The binder, a nanobody, covered a patch of strands and adjoining loops on a cyclic nucleotide-binding domain-containing protein from an Acidobacteriota bacterium. Structures and binding outcomes were all computed, not measured. Numbering is sequential along each chain, not an antibody scheme.

Target sequence: MLTVLEKVEILQKVPLFRDVPTESLARIAAIAQEVALEPRKVLYKENAAADTMFVVLEGEISLVANGQERQKLGPHRVAGALALLASTPQPESAVALLPTVALEIDQQEFHDVMADDFNVTRGILRAVIRQMSAESQG

Starting binder: EVQLQESGGGLVQAGGSLRLSCAASGSISKFFEIGWYRQAPGKQREVVAVIANSGSTAYVDSVKGRFTISRDNAKNTVYLQMNSLKPEDTAVYYCNVLWDPITGRDEWGKGTLVTVSS

Initially, the binder's Tyr37, Asn96 and Asp106 made polar contacts with target Arg40, and its Phe32 lay against target Val64, Gln68, Glu69 and Leu97. Framework and CDR2 residues covered target Leu98 and Pro99. Every replacement below was made in the binder.

The first mutant combined Glu33Asp in CDR1 with Tyr59Met in CDR2. Glu33 had rested on target Leu97, and Tyr59 had grazed target Leu98. The variant's predicted binding outperformed the starting design, making it the running best. Both new residues only brushed those leucines, so the contacts did not explain the gain.

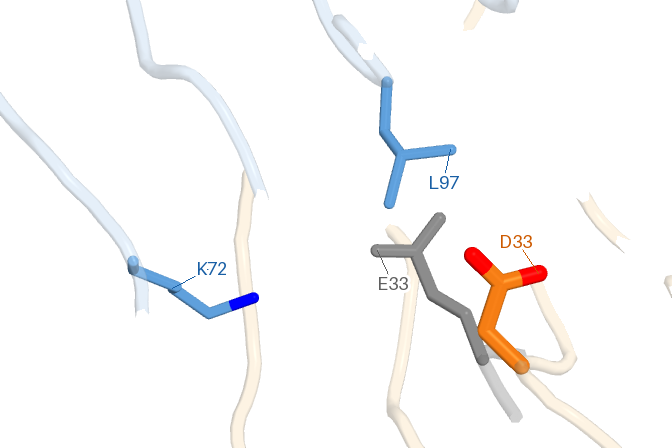
Glu33Asp near target Lys72 and Leu97, with the old side chain gray, the new one orange and target residues blue. Only one of the repeated predictions is pictured each time, with dashes for its possible hydrogen bonds; the text goes by what most predictions agree on, which may be fewer bonds.

Asn96Lys, Pro101Ala and Ile102Val altered CDR3, where Asn96 had hydrogen-bonded to target Arg40, Pro101 had skimmed target Val42, Val64 and Val95, and Ile102 had leaned on target Lys45. Predicted affinity fell far below the running best. No reliable binding arrangement emerged. Lysine may have repelled Arg40, though the two smaller side chains could also have contributed.

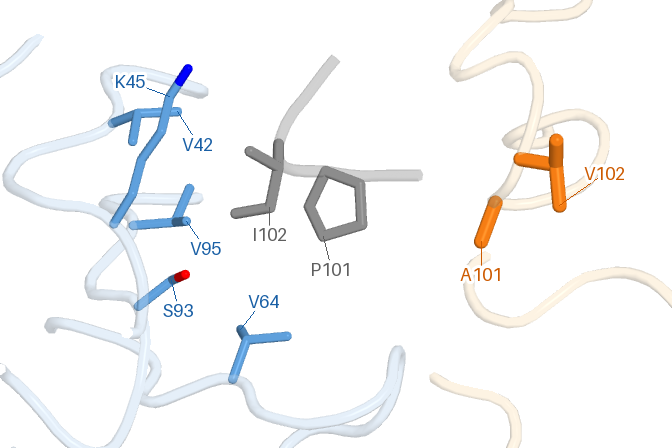
Ile102Val and Pro101Ala laid onto the earlier pose, with target Val42, Lys45, Val64 and Val95.

Met59Tyr, Trp99Phe and Pro101Val came next. Met59 and Pro101 had touched the target lightly, and Trp99 had no consistent contact. With these, the binder was predicted to hold the target much less firmly. Val101 settled against target Val64 and Val95, while Phe32 left target Gln68. Proline and tryptophan may have supported CDR3's shape, but neither was tested alone.

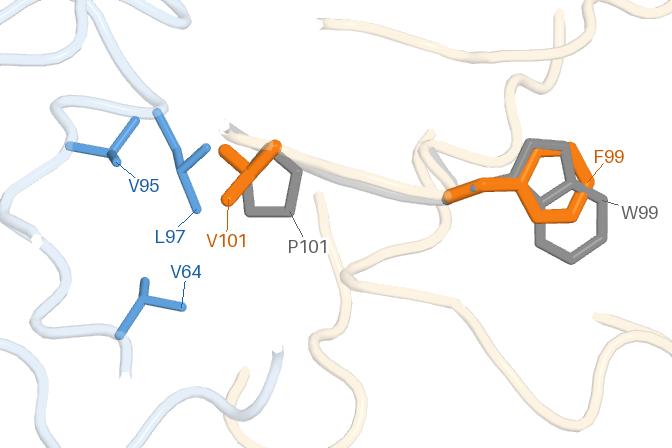
Pro101Val and Trp99Phe with target Val64, Val95 and Leu97.

Ser56Ala removed a CDR2 hydroxyl that had lain at the edge of target Glu69 and Lys72. The variant's predicted binding underperformed the running best. Alanine only grazed Lys72, and Phe32 lost target Gln68. A small polar group may suit these charged neighbors.

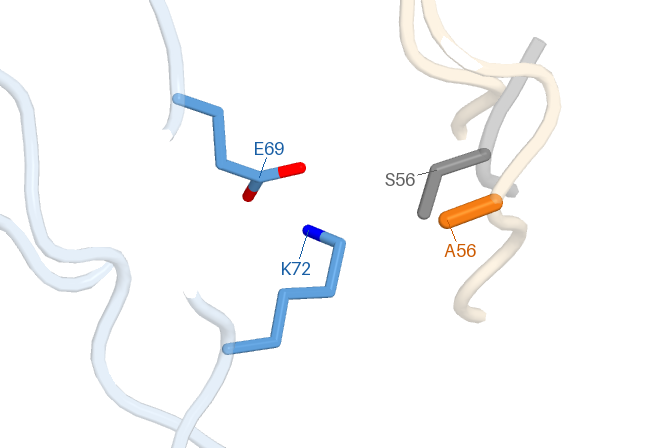
Ser56Ala beside target Glu69 and Lys72.

Ser56Thr added a methyl group to the same lightly contacting serine. Predicted affinity diminished versus the running best. Threonine pressed against target Lys72, so neither a hydroxyl nor closer contact sufficed, and its branching may have suited the loop poorly.

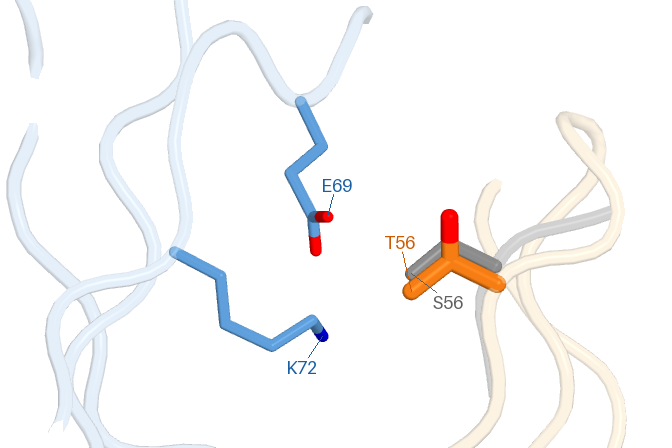
Ser56Thr beside target Glu69 and Lys72.

Ser56Asp was then paired with Thr57Tyr, at a CDR2 threonine that had brushed target Lys72. With this pair, the modelled hold was far weaker. In a shifted pose, Asp56 lay near target Glu60, suggesting repulsion, and Tyr57 scarcely reached target Leu98.

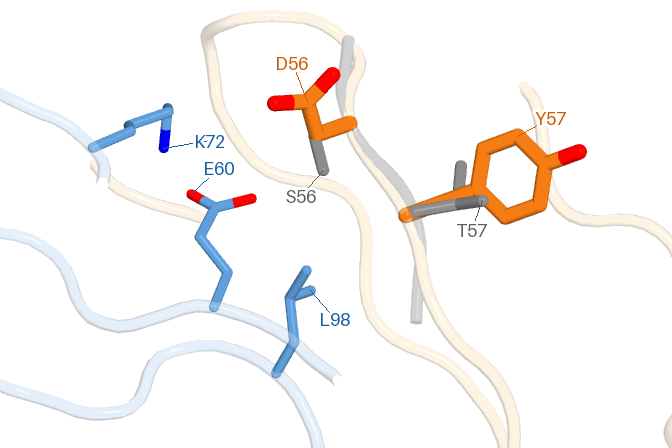
Ser56Asp and Thr57Tyr, the old binder laid onto the new pose, with target Glu60, Lys72 and Leu98.

Ala58Arg lengthened a CDR2 side chain that had sat on target Leu98. Its predicted binding surpassed the running best, and it was carried forward. Arginine lay along target Leu97 and Leu98 and formed salt bridges with target Glu60 and Glu69, while Ser56 and the Thr57 backbone gained hydrogen bonds to target Lys72. Pairing with the glutamates probably outweighed the like charge of nearby Lys72.

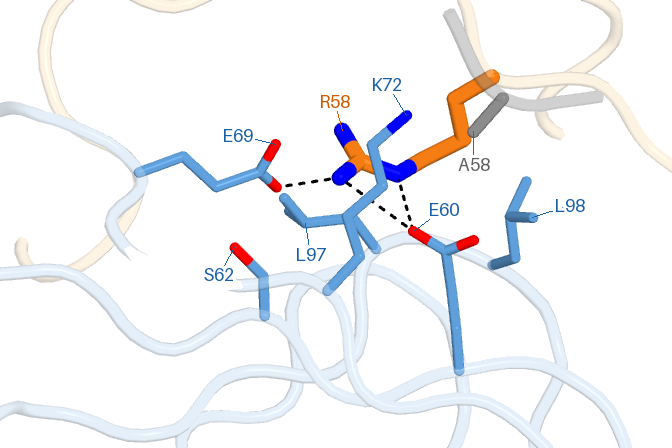
Ala58Arg among target Glu60, Glu69, Lys72, Leu97 and Leu98.

Arg58Tyr exchanged that salt-bridging arginine for an aromatic ring. Predicted affinity dropped sharply from the running best. The pose shifted, with Tyr58 on target Pro99 and Val47 parted from target Pro39 and Leu98. A new salt bridge from Asp33 to target Arg40 did not compensate. Arginine's charge and flexibility, rather than its bulk, appeared to matter.

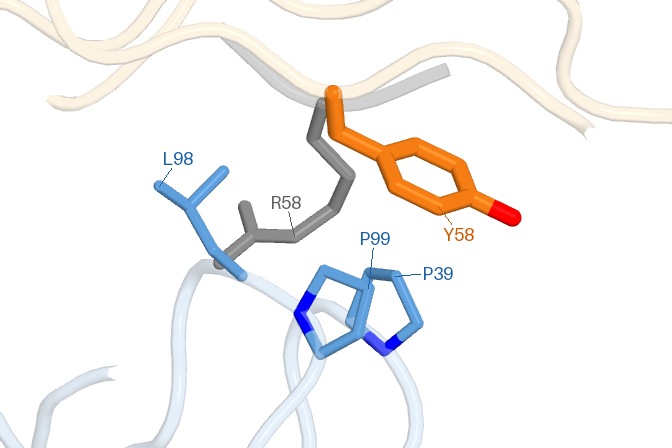
Arg58Tyr, the old binder laid onto the new pose, with target Pro39, Leu98 and Pro99.

Asp33Gln, Ala52Val and Met59Tyr were introduced together. Neither Asp33 nor CDR2's Ala52 had made a persistent contact, and Met59 had grazed target Leu98. With these, the binder was predicted to hold more firmly, and it became the running best. Val52 fitted against target Glu69 and Leu97, and Asn53 gained hydrogen bonds to target Gly67 and Gln68, although those from Ser56 and Thr57 to target Lys72 disappeared. Gln33 and Tyr59 touched only lightly. Valine plausibly filled a gap, but its contribution was not isolated.

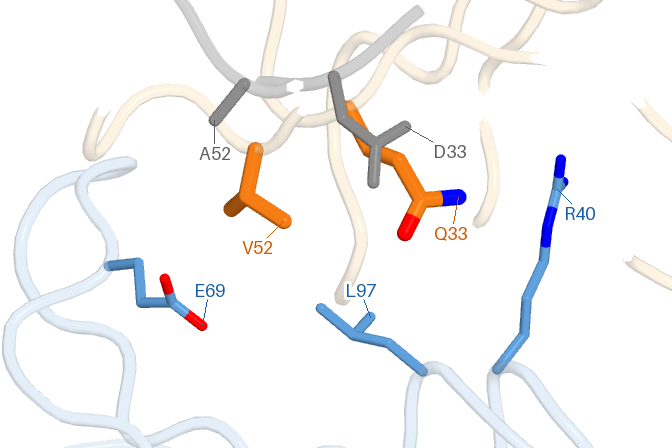
Ala52Val and Asp33Gln with target Arg40, Glu69 and Leu97.

Asn53Tyr replaced a CDR2 amide that had hydrogen-bonded to target Gln68 and to the backbone of target Gly67 and Glu69. Predicted binding fell short of the running best. Tyrosine merely brushed Gln68, Val52 lost its packing, and Ser54 lost its hydrogen bond to Glu69. The compact amide had probably held this loop against the target.

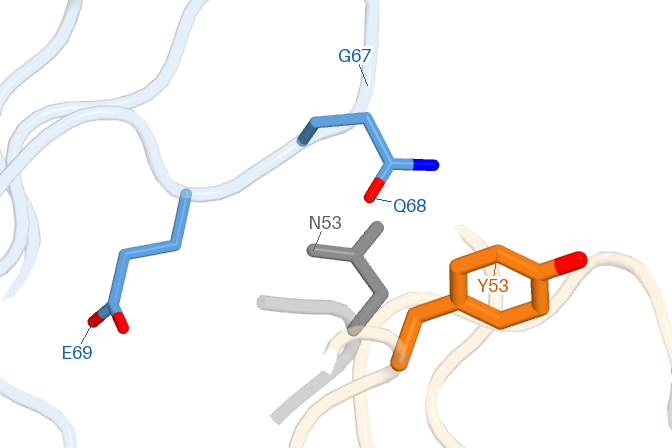
Asn53Tyr beside target Gly67, Gln68 and Glu69.

Ser56Arg was combined with Gly104Asp and Asp106Val in CDR3. Ser56 had skimmed target Glu69, Gly104 had skimmed target Arg40, and Asp106 had formed a salt bridge with Arg40. Predicted affinity was greatly diminished versus the running best. Arg56 paired with Glu69 and Asp104 with Arg40, but Val106 made no lasting contact, Val52 left target Leu97, and Asn53 lost its bonds to target Gln68. The new charge pairs apparently could not replace the original arrangement.

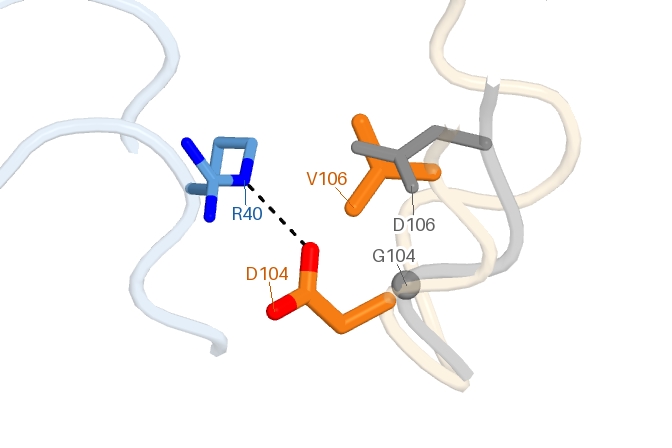
Gly104Asp and Asp106Val near target Arg40.

Phe32Ser, Ser54Lys and Asp106Glu changed each CDR. Phe32 had covered target Val64, Glu69 and Leu97, Ser54 had hydrogen-bonded to Glu69, and Asp106 had paired with target Arg40. With these, the expected hold was much looser. The complex could not be placed with confidence. Losing the ring's hydrophobic cover was one plausible cause, inseparable from the two lengthened side chains.

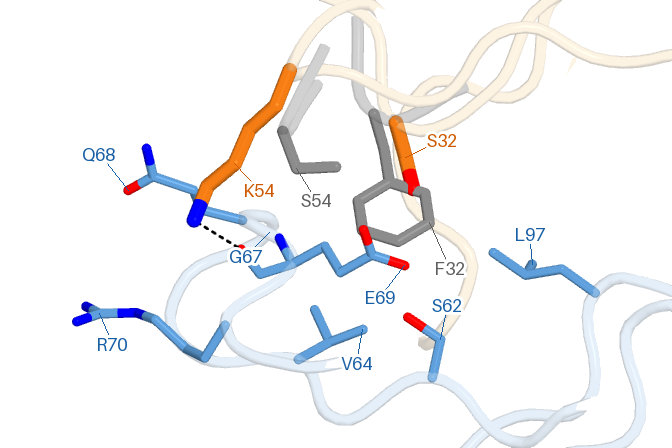
Phe32Ser and Ser54Lys with target Val64, Gln68, Glu69 and Leu97.

Ser54Tyr and Ile102Pro replaced the serine bonded to target Glu69 and the isoleucine resting on target Val42 and Lys45. The variant's predicted binding underperformed the running best. Tyr54 hydrogen-bonded to target Gln68, Asn53 lost its own bonds to that residue, and Pro102 made only glancing contacts. Either a disturbed CDR2 or thinner CDR3 packing could have been responsible.

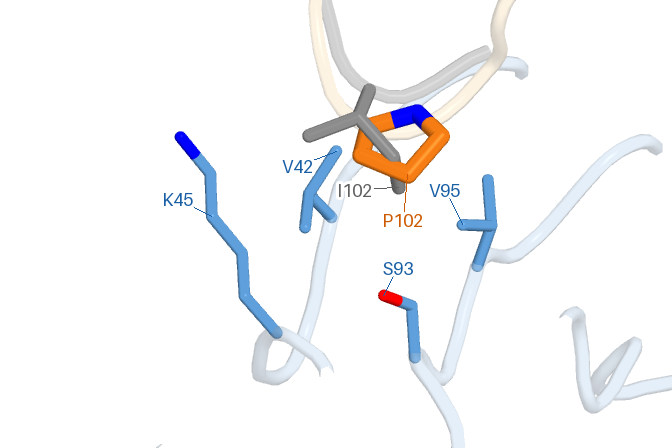
Ile102Pro near target Val42, Lys45, Ser93 and Val95.

Val52His put a polar ring where valine had met target Glu69 and Leu97. Predicted affinity declined steeply from the running best. Histidine kept Glu69 but not Leu97, and Asn53 lost hydrogen bonds to target Gly67 and Gln68. The larger residue probably dislodged its neighbor.

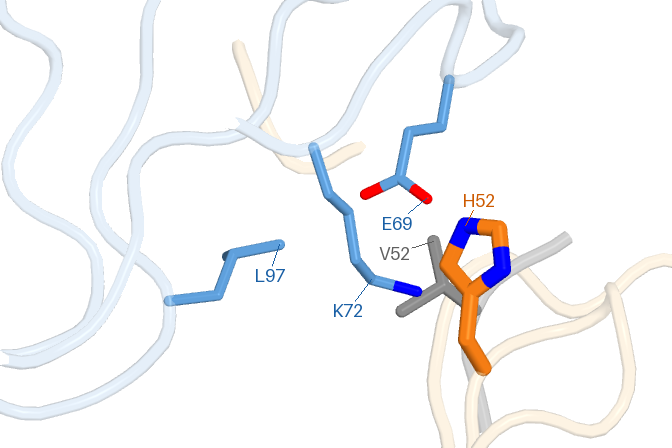
Val52His with target Glu69, Lys72 and Leu97.

Phe32Tyr, Val52Phe and Gly104Pro enlarged both residues that had shared target Glu69 and Leu97, and stiffened CDR3 where it had grazed target Arg40. With these, the binder was predicted to grip far less firmly. Tyr32 kept its packing and hydrogen-bonded to Glu69, Phe52 lay on target Lys72 and Leu97, and Pro104 had no regular contact. Asn53 again lost hydrogen bonds, consistent with crowding at position 52, although the other replacements may have contributed.

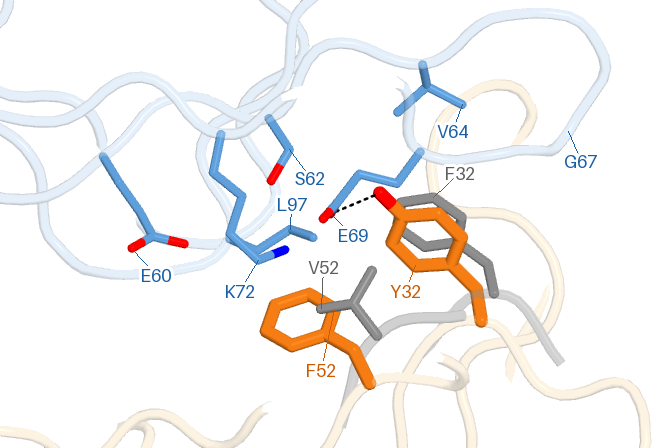
Phe32Tyr and Val52Phe with target Val64, Glu69, Lys72 and Leu97.

Val52Arg and Ser54Arg placed positive charges at two positions that had contacted target Glu69. The variant's predicted binding fell far behind the running best. No dependable pose was found. Despite the nearby glutamate, the long side chains may have lacked room or repelled each other.

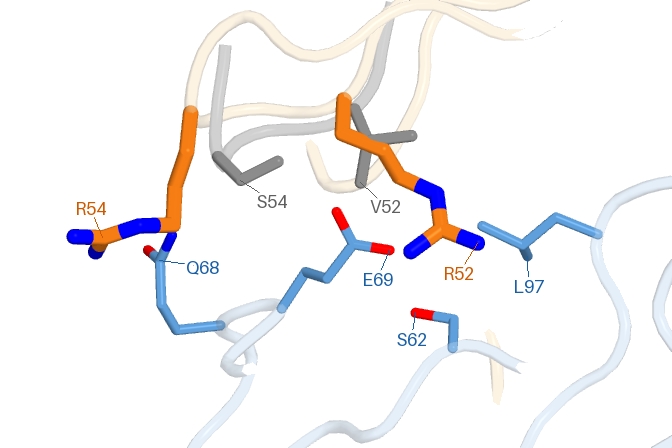
Val52Arg and Ser54Arg laid onto the earlier pose, with target Ser62, Gln68, Glu69 and Leu97.

Asn53Asp exchanged the amide bonded along target Gly67 to Glu69 for a similarly sized carboxylate. Predicted affinity diminished versus the running best. Aspartate still lay against target Gln68 but made no hydrogen bonds, and Val52 and Ser54 lost contacts as they had with Tyr53. Size alone was apparently insufficient: aspartate lacks the amide's hydrogen donor and may be repelled by Glu69.

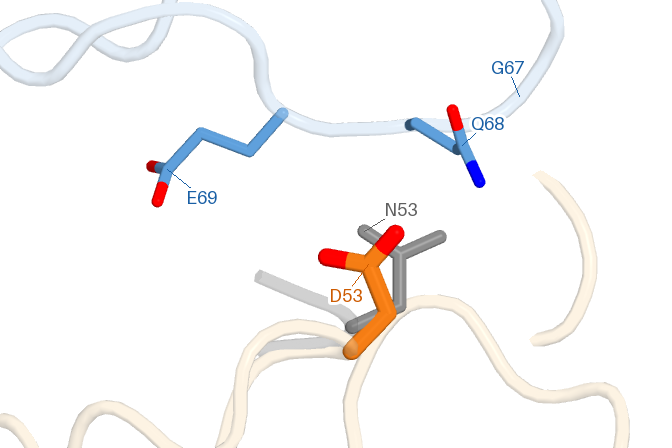
Asn53Asp beside target Gly67, Gln68 and Glu69.

The overall best was the mutant that added Asp33Gln, Ala52Val and Met59Tyr to the Arg58 design. With Tyr59 restored, it differed from the start by Glu33Gln, Ala52Val and Ala58Arg. Its predicted binding was far better than the start's, and its interface was modelled with confidence.

Final binder: EVQLQESGGGLVQAGGSLRLSCAASGSISKFFQIGWYRQAPGKQREVVAVIVNSGSTRYVDSVKGRFTISRDNAKNTVYLQMNSLKPEDTAVYYCNVLWDPITGRDEWGKGTLVTVSS

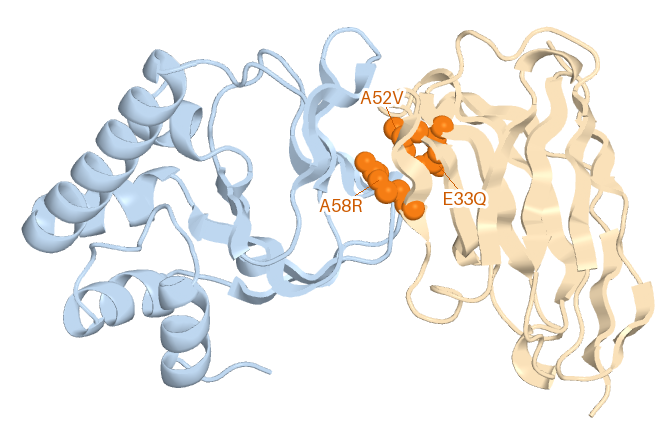
The final complex, with the target pale blue, the binder pale orange and side chains that differ from the start as orange spheres.

Overall, the predictions favored a long, positive side chain at binder position 58, reaching target Glu60 and Glu69, and the asparagine amide at 53, bonded along target Gly67 to Glu69. These preferences rested on single replacements. They also favored compact valine at 52 beside Phe32 over target Leu97, with serines at 54 and 56, although the evidence for 32 and 54 came only from combined replacements. The best design retained binder Tyr37, Asn96, Leu98 and Asp106 around target Arg40, Val47 on target Pro39 and Leu98, and Ile102 on target Val42 and Lys45. The predictions disfavored bulky residues at 52, tyrosine or aspartate at 53, tyrosine at 58, and combinations that changed Arg40's polar partners. Added salt bridges or hydrogen bonds did not rescue designs that disturbed the fit around Asn53.